# Side-chain substitutions in a minibinder against tRNA 2-thiouridine synthesizing protein D

The target was tRNA 2-thiouridine synthesizing protein D from Umboniibacter.

Target sequence: MKFSLLISCAPQLSEMHHNALSFAQAVLDSGHTLESVFFWGEGTSTALKTSVSPRDEHDAATLWRDIAALGGTDLNVCIASATRRGILNKSEAKRHDLPDATVASGFNIVGLGALIEAELSADRVVRF

Starting binder: SEEAIEDEIKKKIKILRSLLKNAGLSEEIAEKIIKIFEENPELFAEMSLEELIEVLKKVLKKRGVTSAKYKDLDGNKVELKIN

Backbone model:
């Protein structure tokens, strides 16, 4: 089966984000396809490259990149949600006269059209 | 108020449903798209009707649609040109 995930919860503030990581791994371990993960709202904080883990905790961006590498999964971030939260690619940072991109590597800033196309392509879309 | 915001979202969804139906998409595809909006109202609540239509234009263009008619929030008939 082809899965896509929709994630609106922040990794440091919600146990639900941990459930999303566990589900993504289970999809791959079961031999299913994880096509994409779409981060929006508070979930976009996952993709902020200046977000550091206090103590020796593993950061969520690294965990998602590991899943993406294993599954060939697109990690997509809603452009409207990201912009409101200071998560910018190089092009968007330049448009706002900012010195550098703030989006973590491995994450793609995209519009809501990408969510719609993922829904039309996937067999299951699961929300967190 | 929260009730007024939810009512506005429902009005936008109704317009988008009409637009997708008038665009000639199958009912199955149109309802899948609308279900995304209905199940994720907060994702779309901050977007104007015009912004939502621009998102759908890209989806419609990919499917070969060149025009569609809808009624805007004021009840005016509008023809959307896609290309």

All structures and changes in binding described here were predicted by computation, and none was measured.

## 1. Lys58→Phe

Lys58, in the binder's third helix, had no stable contact with the target. With phenylalanine in its place, the modelled interface improved, and this variant replaced the starting design as the reference. The ring packed against target Gly113 and Glu117, probably exploiting the helix surface that glycine leaves exposed. Binder Phe44 also reached target Leu115 and binder Lys62 met target Glu117, although binder Ile36 left Leu115 and binder Glu46 lost its salt bridge to target Arg84.

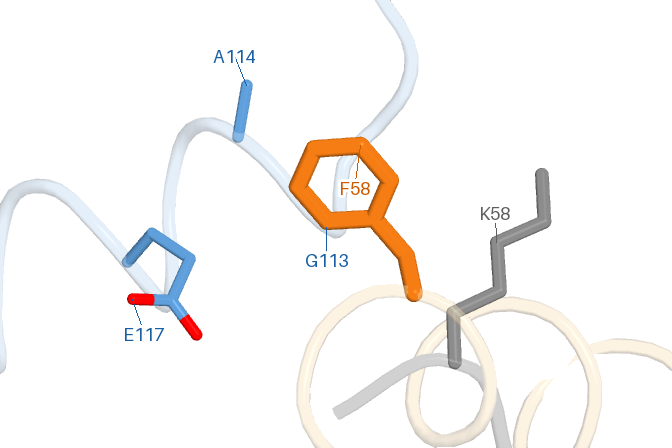
Lys58→Phe beside target Gly113, Ala114 and Glu117, with the old side chain gray, the new one orange and target residues blue. Here and below, any dashes link polar atoms that lie close in one sampled model; the text follows the consensus of the predictions, so the two can differ.

## 2. Phe44→Leu and Phe58→His

Phe44, in a binder loop, lay against target Leu112 and Leu115, while Phe58 covered target Gly113 and Glu117. Replacing both was predicted to be strongly deleterious, and the reference stood. Neither new side chain held a steady contact. The loss of hydrophobic cover probably explained the result, though the share of each substitution was unknown.

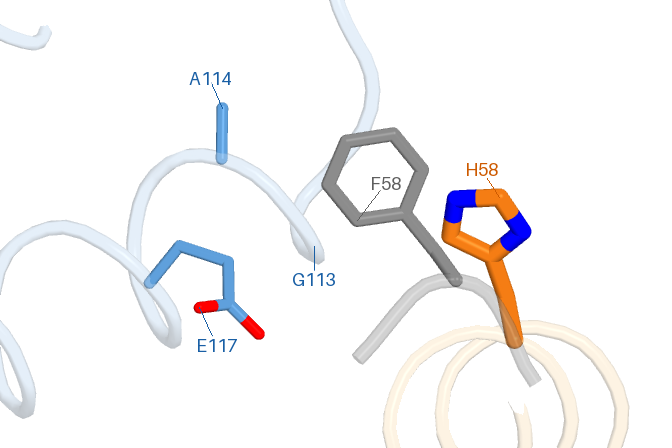
Phe58→His near target Gly113, Ala114 and Glu117.

## 3. Lys32→Leu and Asn40→Lys

Lys32, in the binder's second helix, packed on target Leu120, and the loop residue Asn40 hydrogen-bonded to target Arg127. The modelled interface deteriorated sharply, so the pair was discarded. Leu32 still met Leu120. Lys40 exchanged the hydrogen bond for packing on target Leu6 and a salt bridge to target Glu119, while binder Glu42 paired with Arg127. A positive charge so near Arg127 may have been costly, but it was not tested separately.

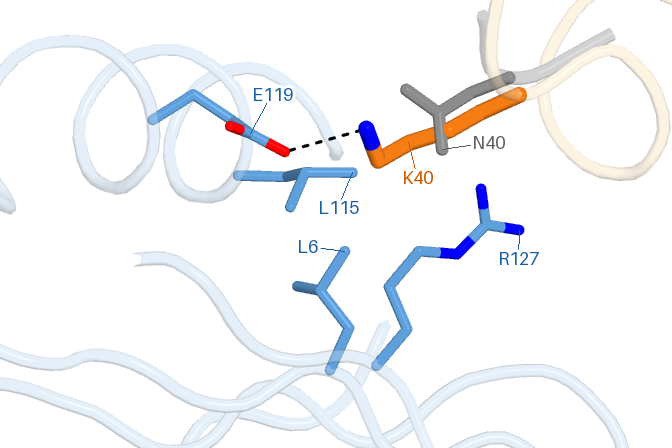
Asn40→Lys among target Leu6, Leu115, Glu119 and Arg127.

## 4. Glu27→Lys

Glu27, in the binder's second helix, had no lasting contact with the target. Reversing its charge was predicted to be highly deleterious and was not retained. Lys27 also stayed clear, yet binder Phe44 lost target Leu112 and Leu115, and Phe58 lost target Glu117. Binder Glu46 gained hydrogen bonds to target Ser81 and Arg84. The pattern suggested a shifted pose, with no evident link to the substitution.

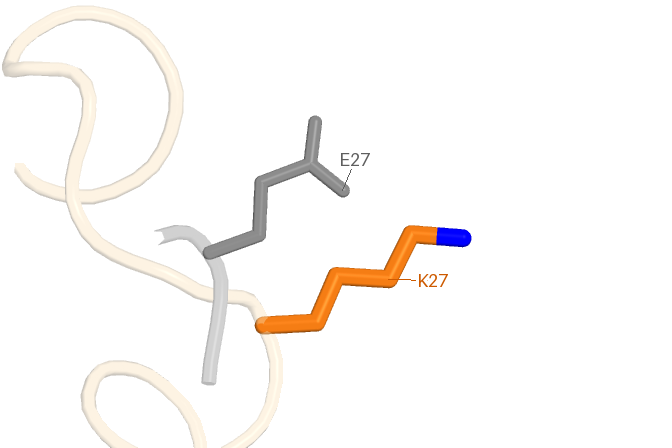
Glu27→Lys, with no target residue close enough to be drawn.

## 5. Leu56→Met

Leu56 sat in the binder's third helix without engaging the target. The modelled interface deteriorated with methionine, and leucine was kept. Met56 only grazed target Ile116, while binder Phe44 released target Leu115 and Phe58 released target Glu117. The longer, more flexible side chain may have unsettled the packing that positioned these rings.

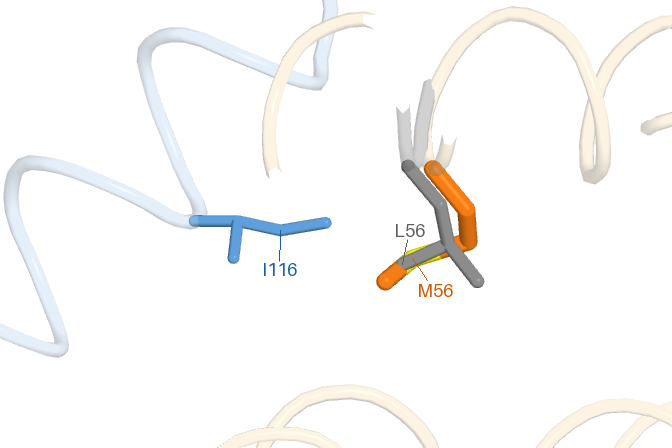
Leu56→Met beside target Ile116.

## 6. Met47→Thr and Val55→Ala

The binder's loop residue Met47 touched target Leu112, and Val55, in the third helix, touched both Leu112 and Ile116. Shortening the two was predicted to be neutral, leaving the reference in place. Both still reached Leu112, but Ala55 missed Ile116 and binder Phe44 lost target Leu115. New packing of binder Ile29 on target Leu120, and hydrogen bonds from binder Glu46 to target Ser81 and Arg84, may have compensated.

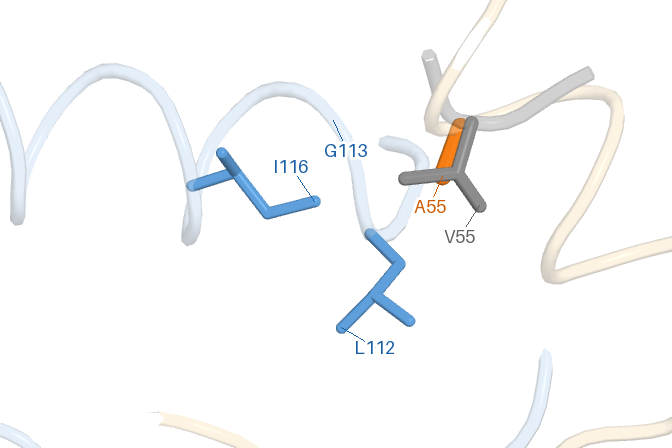
Val55→Ala near target Leu112, Gly113 and Ile116.

## 7. Ala4→Glu and Asn22→Ser

Both residues belonged to the binder's first helix, and neither engaged the target. The modelled interface was essentially unchanged, and the substitutions were not adopted. The new side chains made no contacts either, consistent with this helix lying outside the binding surface.

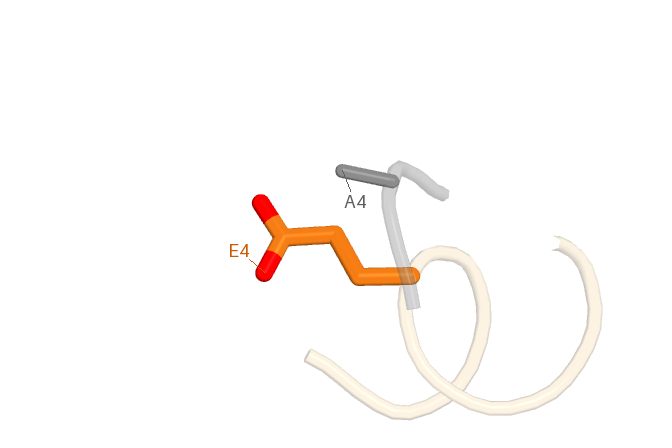
Ala4→Glu, with the old binder laid onto the new pose and no target residue near enough to draw.

## 8. Glu27→Lys and Val55→Ala

This variant combined the charge reversal at binder Glu27, away from the target, with the shortening of Val55, which packed on target Leu112 and Ile116. The predicted effect was neutral, and the reference stayed. Ala55 kept only Leu112. The binder's loop lost some packing on target Trp40, Leu112 and Leu115, but its Glu46 bonded to target Arg84 and Arg85 and its Met47 met target Ala80. These changes did not explain why Lys27 was tolerated here and so costly alone.

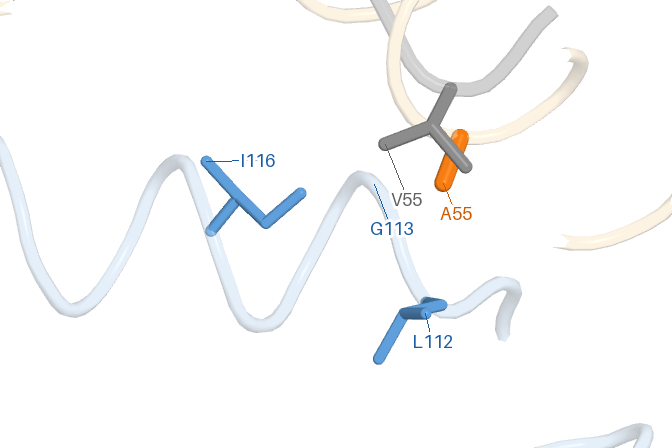
Val55→Ala alongside target Leu112, Gly113 and Ile116.

## 9. Leu43→Met and Val59→Ala

Leu43, in the binder's loop, spanned target Trp40 and Leu112, and Val59, in the third helix, rested on target Ile116. A large deterioration of the modelled interface followed, and neither substitution was kept. Met43 held Trp40 but lost Leu112, and Ala59 merely brushed Ile116 and Glu117. Thinner packing at both sites probably outweighed a new salt bridge between binder Lys62 and target Glu117.

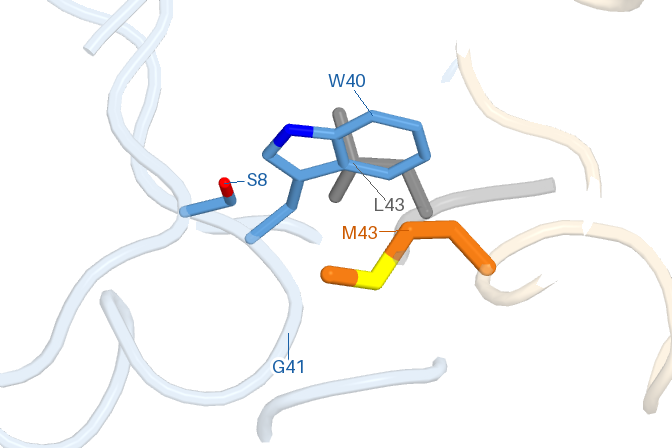
Leu43→Met near target Ser8, Trp40 and Gly41, with the old binder laid onto the new pose.

## 10. Phe37→Ile and Glu39→Asn

In the binder's second helix, Phe37 packed on target Ile116 and Glu39 lightly touched target Arg127. The pair was predicted to be beneficial, and the variant became the reference. Ile37 and Asn39 made only glancing contact with those same partners, but binder Asn40 gained a hydrogen bond to target Glu119. A smaller side chain at 37, or the removal of negative charge at 39, may have let Asn40 settle more favorably; the two effects could not be separated.

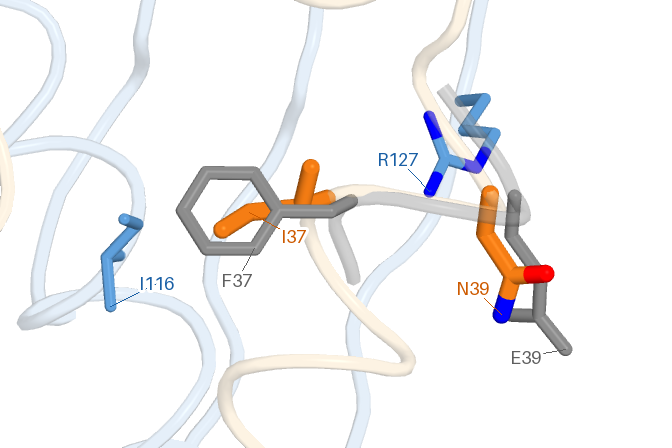
Phe37→Ile and Glu39→Asn with target Ile116 and Arg127.

## 11. Glu54→Ala

Glu54, in the binder's third helix, had no steady partner on the target. Alanine left the modelled interface much as it was and was not carried forward. It too made no contact, suggesting that the charge here mattered little.

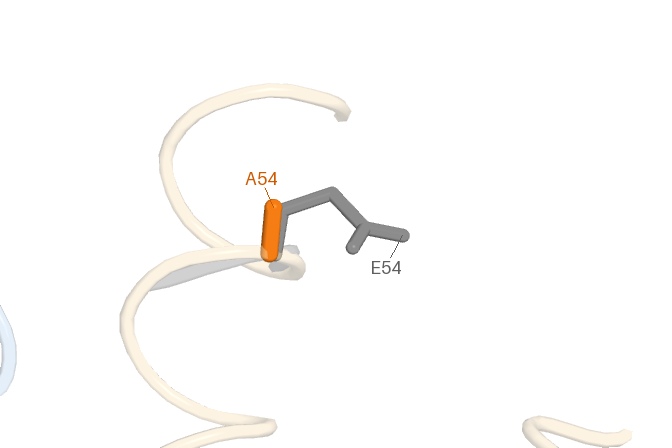
Glu54→Ala, with no target residue within drawing range.

## 12. Val55→Ala and Lys81→Gln

In the current reference, binder Val55 packed on target Leu112, while Lys81, in the binder's second strand, lay apart from the target. Substituting both was predicted to be deleterious, so the reference held. Ala55 still touched Leu112, and Gln81 formed no contact. The smaller nonpolar surface at 55 was the likelier cause, though this variant could not establish it.

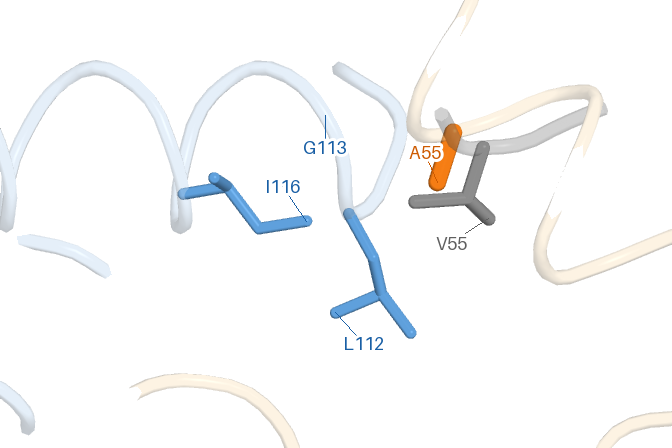
Val55→Ala facing target Leu112, Gly113 and Ile116.

## 13. Val55→Ala

Here binder Val55, the neighbor of target Leu112, was shortened on its own. The modelled interface deteriorated, and valine remained. Ala55 preserved the contact and binder Val59 gained one with target Glu117, but a lone methyl group presumably filled the space less well. This cost could account for variant 12. The neutral results in variants 6 and 8 had involved other accompanying substitutions and an earlier reference.

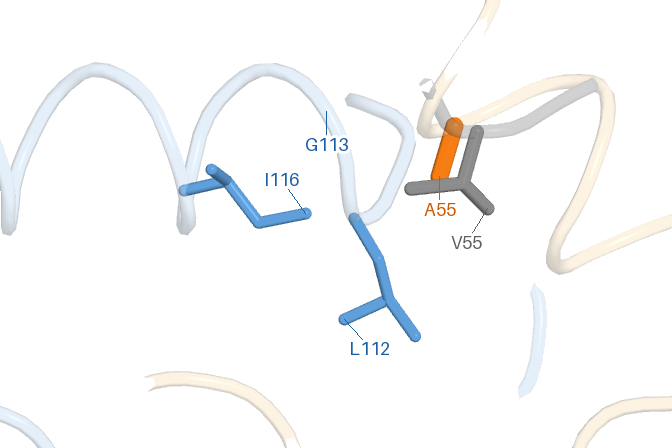
Val55→Ala next to target Leu112, Gly113 and Ile116.

## 14. Leu49→Phe

Leu49, early in the binder's third helix, made no persistent contact with the target. Phenylalanine was predicted to be neutral and was not adopted. The ring did not engage the target either, so its added bulk apparently had nothing to offer the interface.

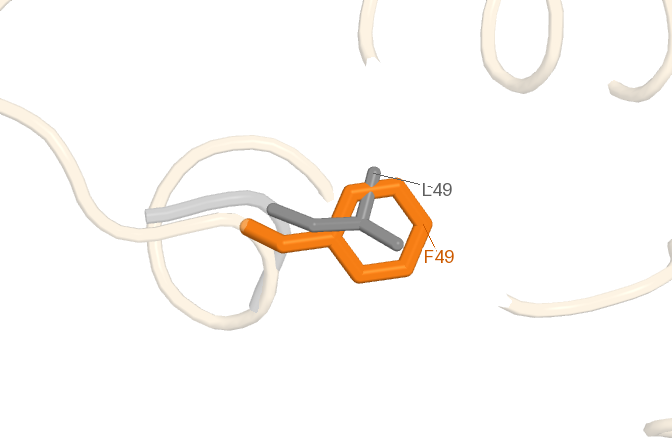
Leu49→Phe, with no target residue close enough to appear.

## 15. Leu43→Ile and Val55→Ala

Binder Leu43 lay against target Trp40 and Leu112, and Val55 also touched Leu112. With both replaced, the modelled interface deteriorated, and the variant was set aside. Ile43 kept its predecessor's partners and added target Leu6 and Leu115, while binder Ile37 packed on target Ile116. Since Ala55 alone had been deleterious, isoleucine was not necessarily at fault, but its wider contacts did not make up the loss.

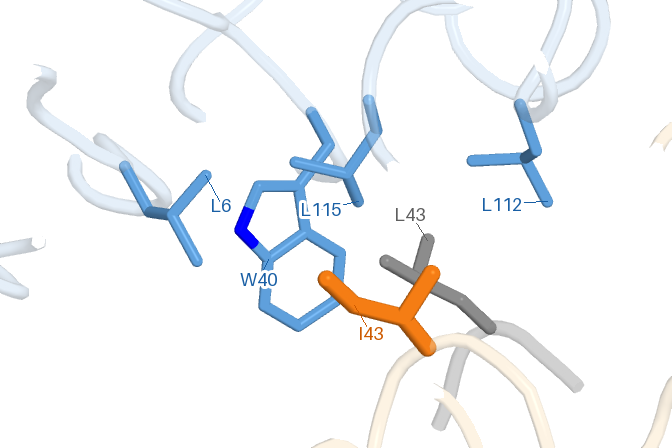
Leu43→Ile among target Leu6, Trp40, Leu112 and Leu115.

## 16. Asn39→Ser and Phe58→Lys

Binder Asn39 grazed target Arg127, and Phe58, returned here to its original lysine, packed on target Gly113 and Glu117. The modelled interface showed no appreciable change, and the reference was retained. Ser39 still grazed Arg127, whereas Lys58 had no stable contact. A new salt bridge from binder Lys62 to target Glu117 may have offset the missing ring, whose benefit thus seemed to depend on context.

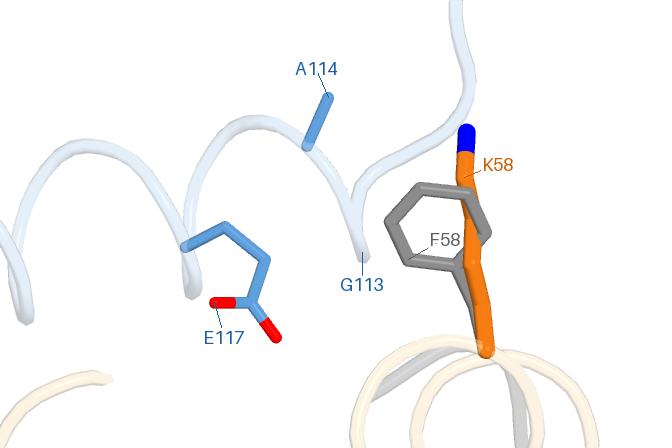
Phe58→Lys near target Gly113, Ala114 and Glu117.

## 17. Ile36→Tyr

Ile36, in the binder's second helix, packed against target Ile116, Glu119 and Leu120. Tyrosine was predicted to be deleterious and was rejected. It met target Leu115 and Glu119 but left Ile116 and Leu120. Binder Asn40 lost its hydrogen bond to Glu119, and Phe44 lost Leu115. The long, flat ring probably fitted this site less closely than the compact, branched isoleucine.

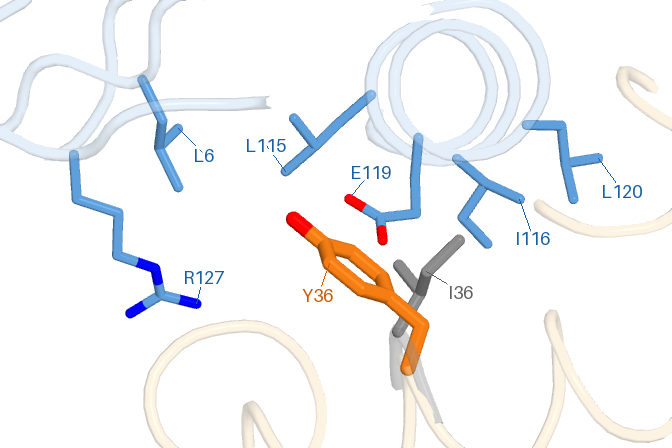
Ile36→Tyr among target Leu6, Leu115, Ile116, Glu119, Leu120 and Arg127.

## 18. Ile36→Asn and Val55→Glu

Polar residues replaced binder Ile36, which touched target Ile116, Glu119 and Leu120, and Val55, which touched target Leu112. The modelled interface deteriorated severely, and the reference stood. Asn36 hydrogen-bonded to Glu119 as binder Asn40 lost that bond, and it reached neither Ile116 nor Leu120. Glu55 packed on target Gly111 and Leu112 and hydrogen-bonded to the backbone of Leu112 and Gly113. These bonds probably could not repay the lost hydrophobic packing and the cost of taking polar groups out of water.

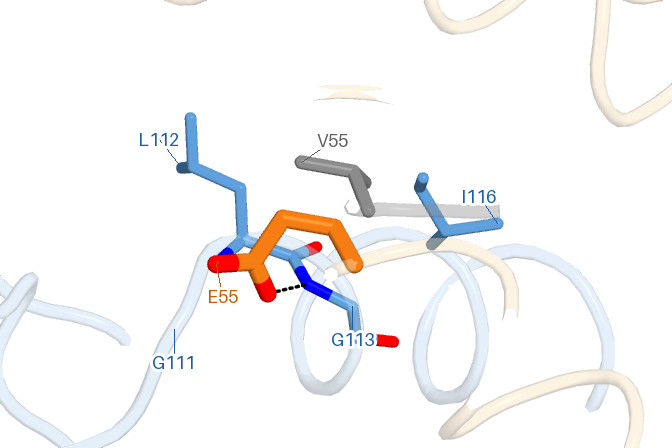
Val55→Glu beside target Gly111, Leu112, Gly113 and Ile116.

## The final design and what the target favored

The best design was variant 10, carrying Phe37→Ile, Glu39→Asn and Lys58→Phe. Its interface was modelled with confidence and predicted to be far better than that of the starting binder.

Final binder: SEEAIEDEIKKKIKILRSLLKNAGLSEEIAEKIIKIIENNPELFAEMSLEELIEVLKFVLKKRGVTSAKYKDLDGNKVELKIN

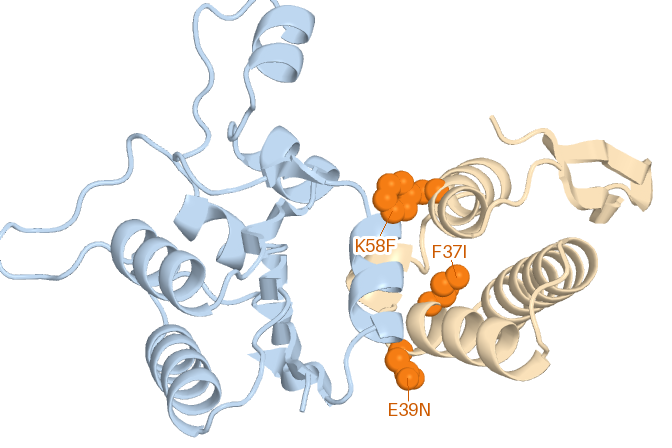
The final complex, with the target pale blue, the binder pale orange and side chains that differ from the start as orange spheres.

The predictions favored close hydrophobic cover of the target helix bearing Leu112, Leu115, Ile116 and Leu120. Binder Ile33, Ile36 and Val59 met Ile116, and Lys32, Ile33 and Ile36 met Leu120. Binder Leu43, Phe44, Met47 and Val55 surrounded Leu112, with Leu43 extending to target Trp40 and Phe44 to Leu115 and Ile116. Branched aliphatic side chains were preferred at binder positions 36 and 55, and no variant improved on Leu43, Phe44 or Val59. Phenylalanine at 58 suited the surface over target Gly113, though it was not indispensable.

At the rim, the favored design placed neutral Asn40 between target Glu119 and Arg127, and paired binder Arg63 with target Glu117. The predictions argued against shrinking the central nonpolar side chains, making them polar or putting tyrosine at binder position 36, even when new contacts appeared. Substitutions away from the interface were mostly neutral in the models, but Lys27 and Met56 were each deleterious alone, so even those positions called for caution.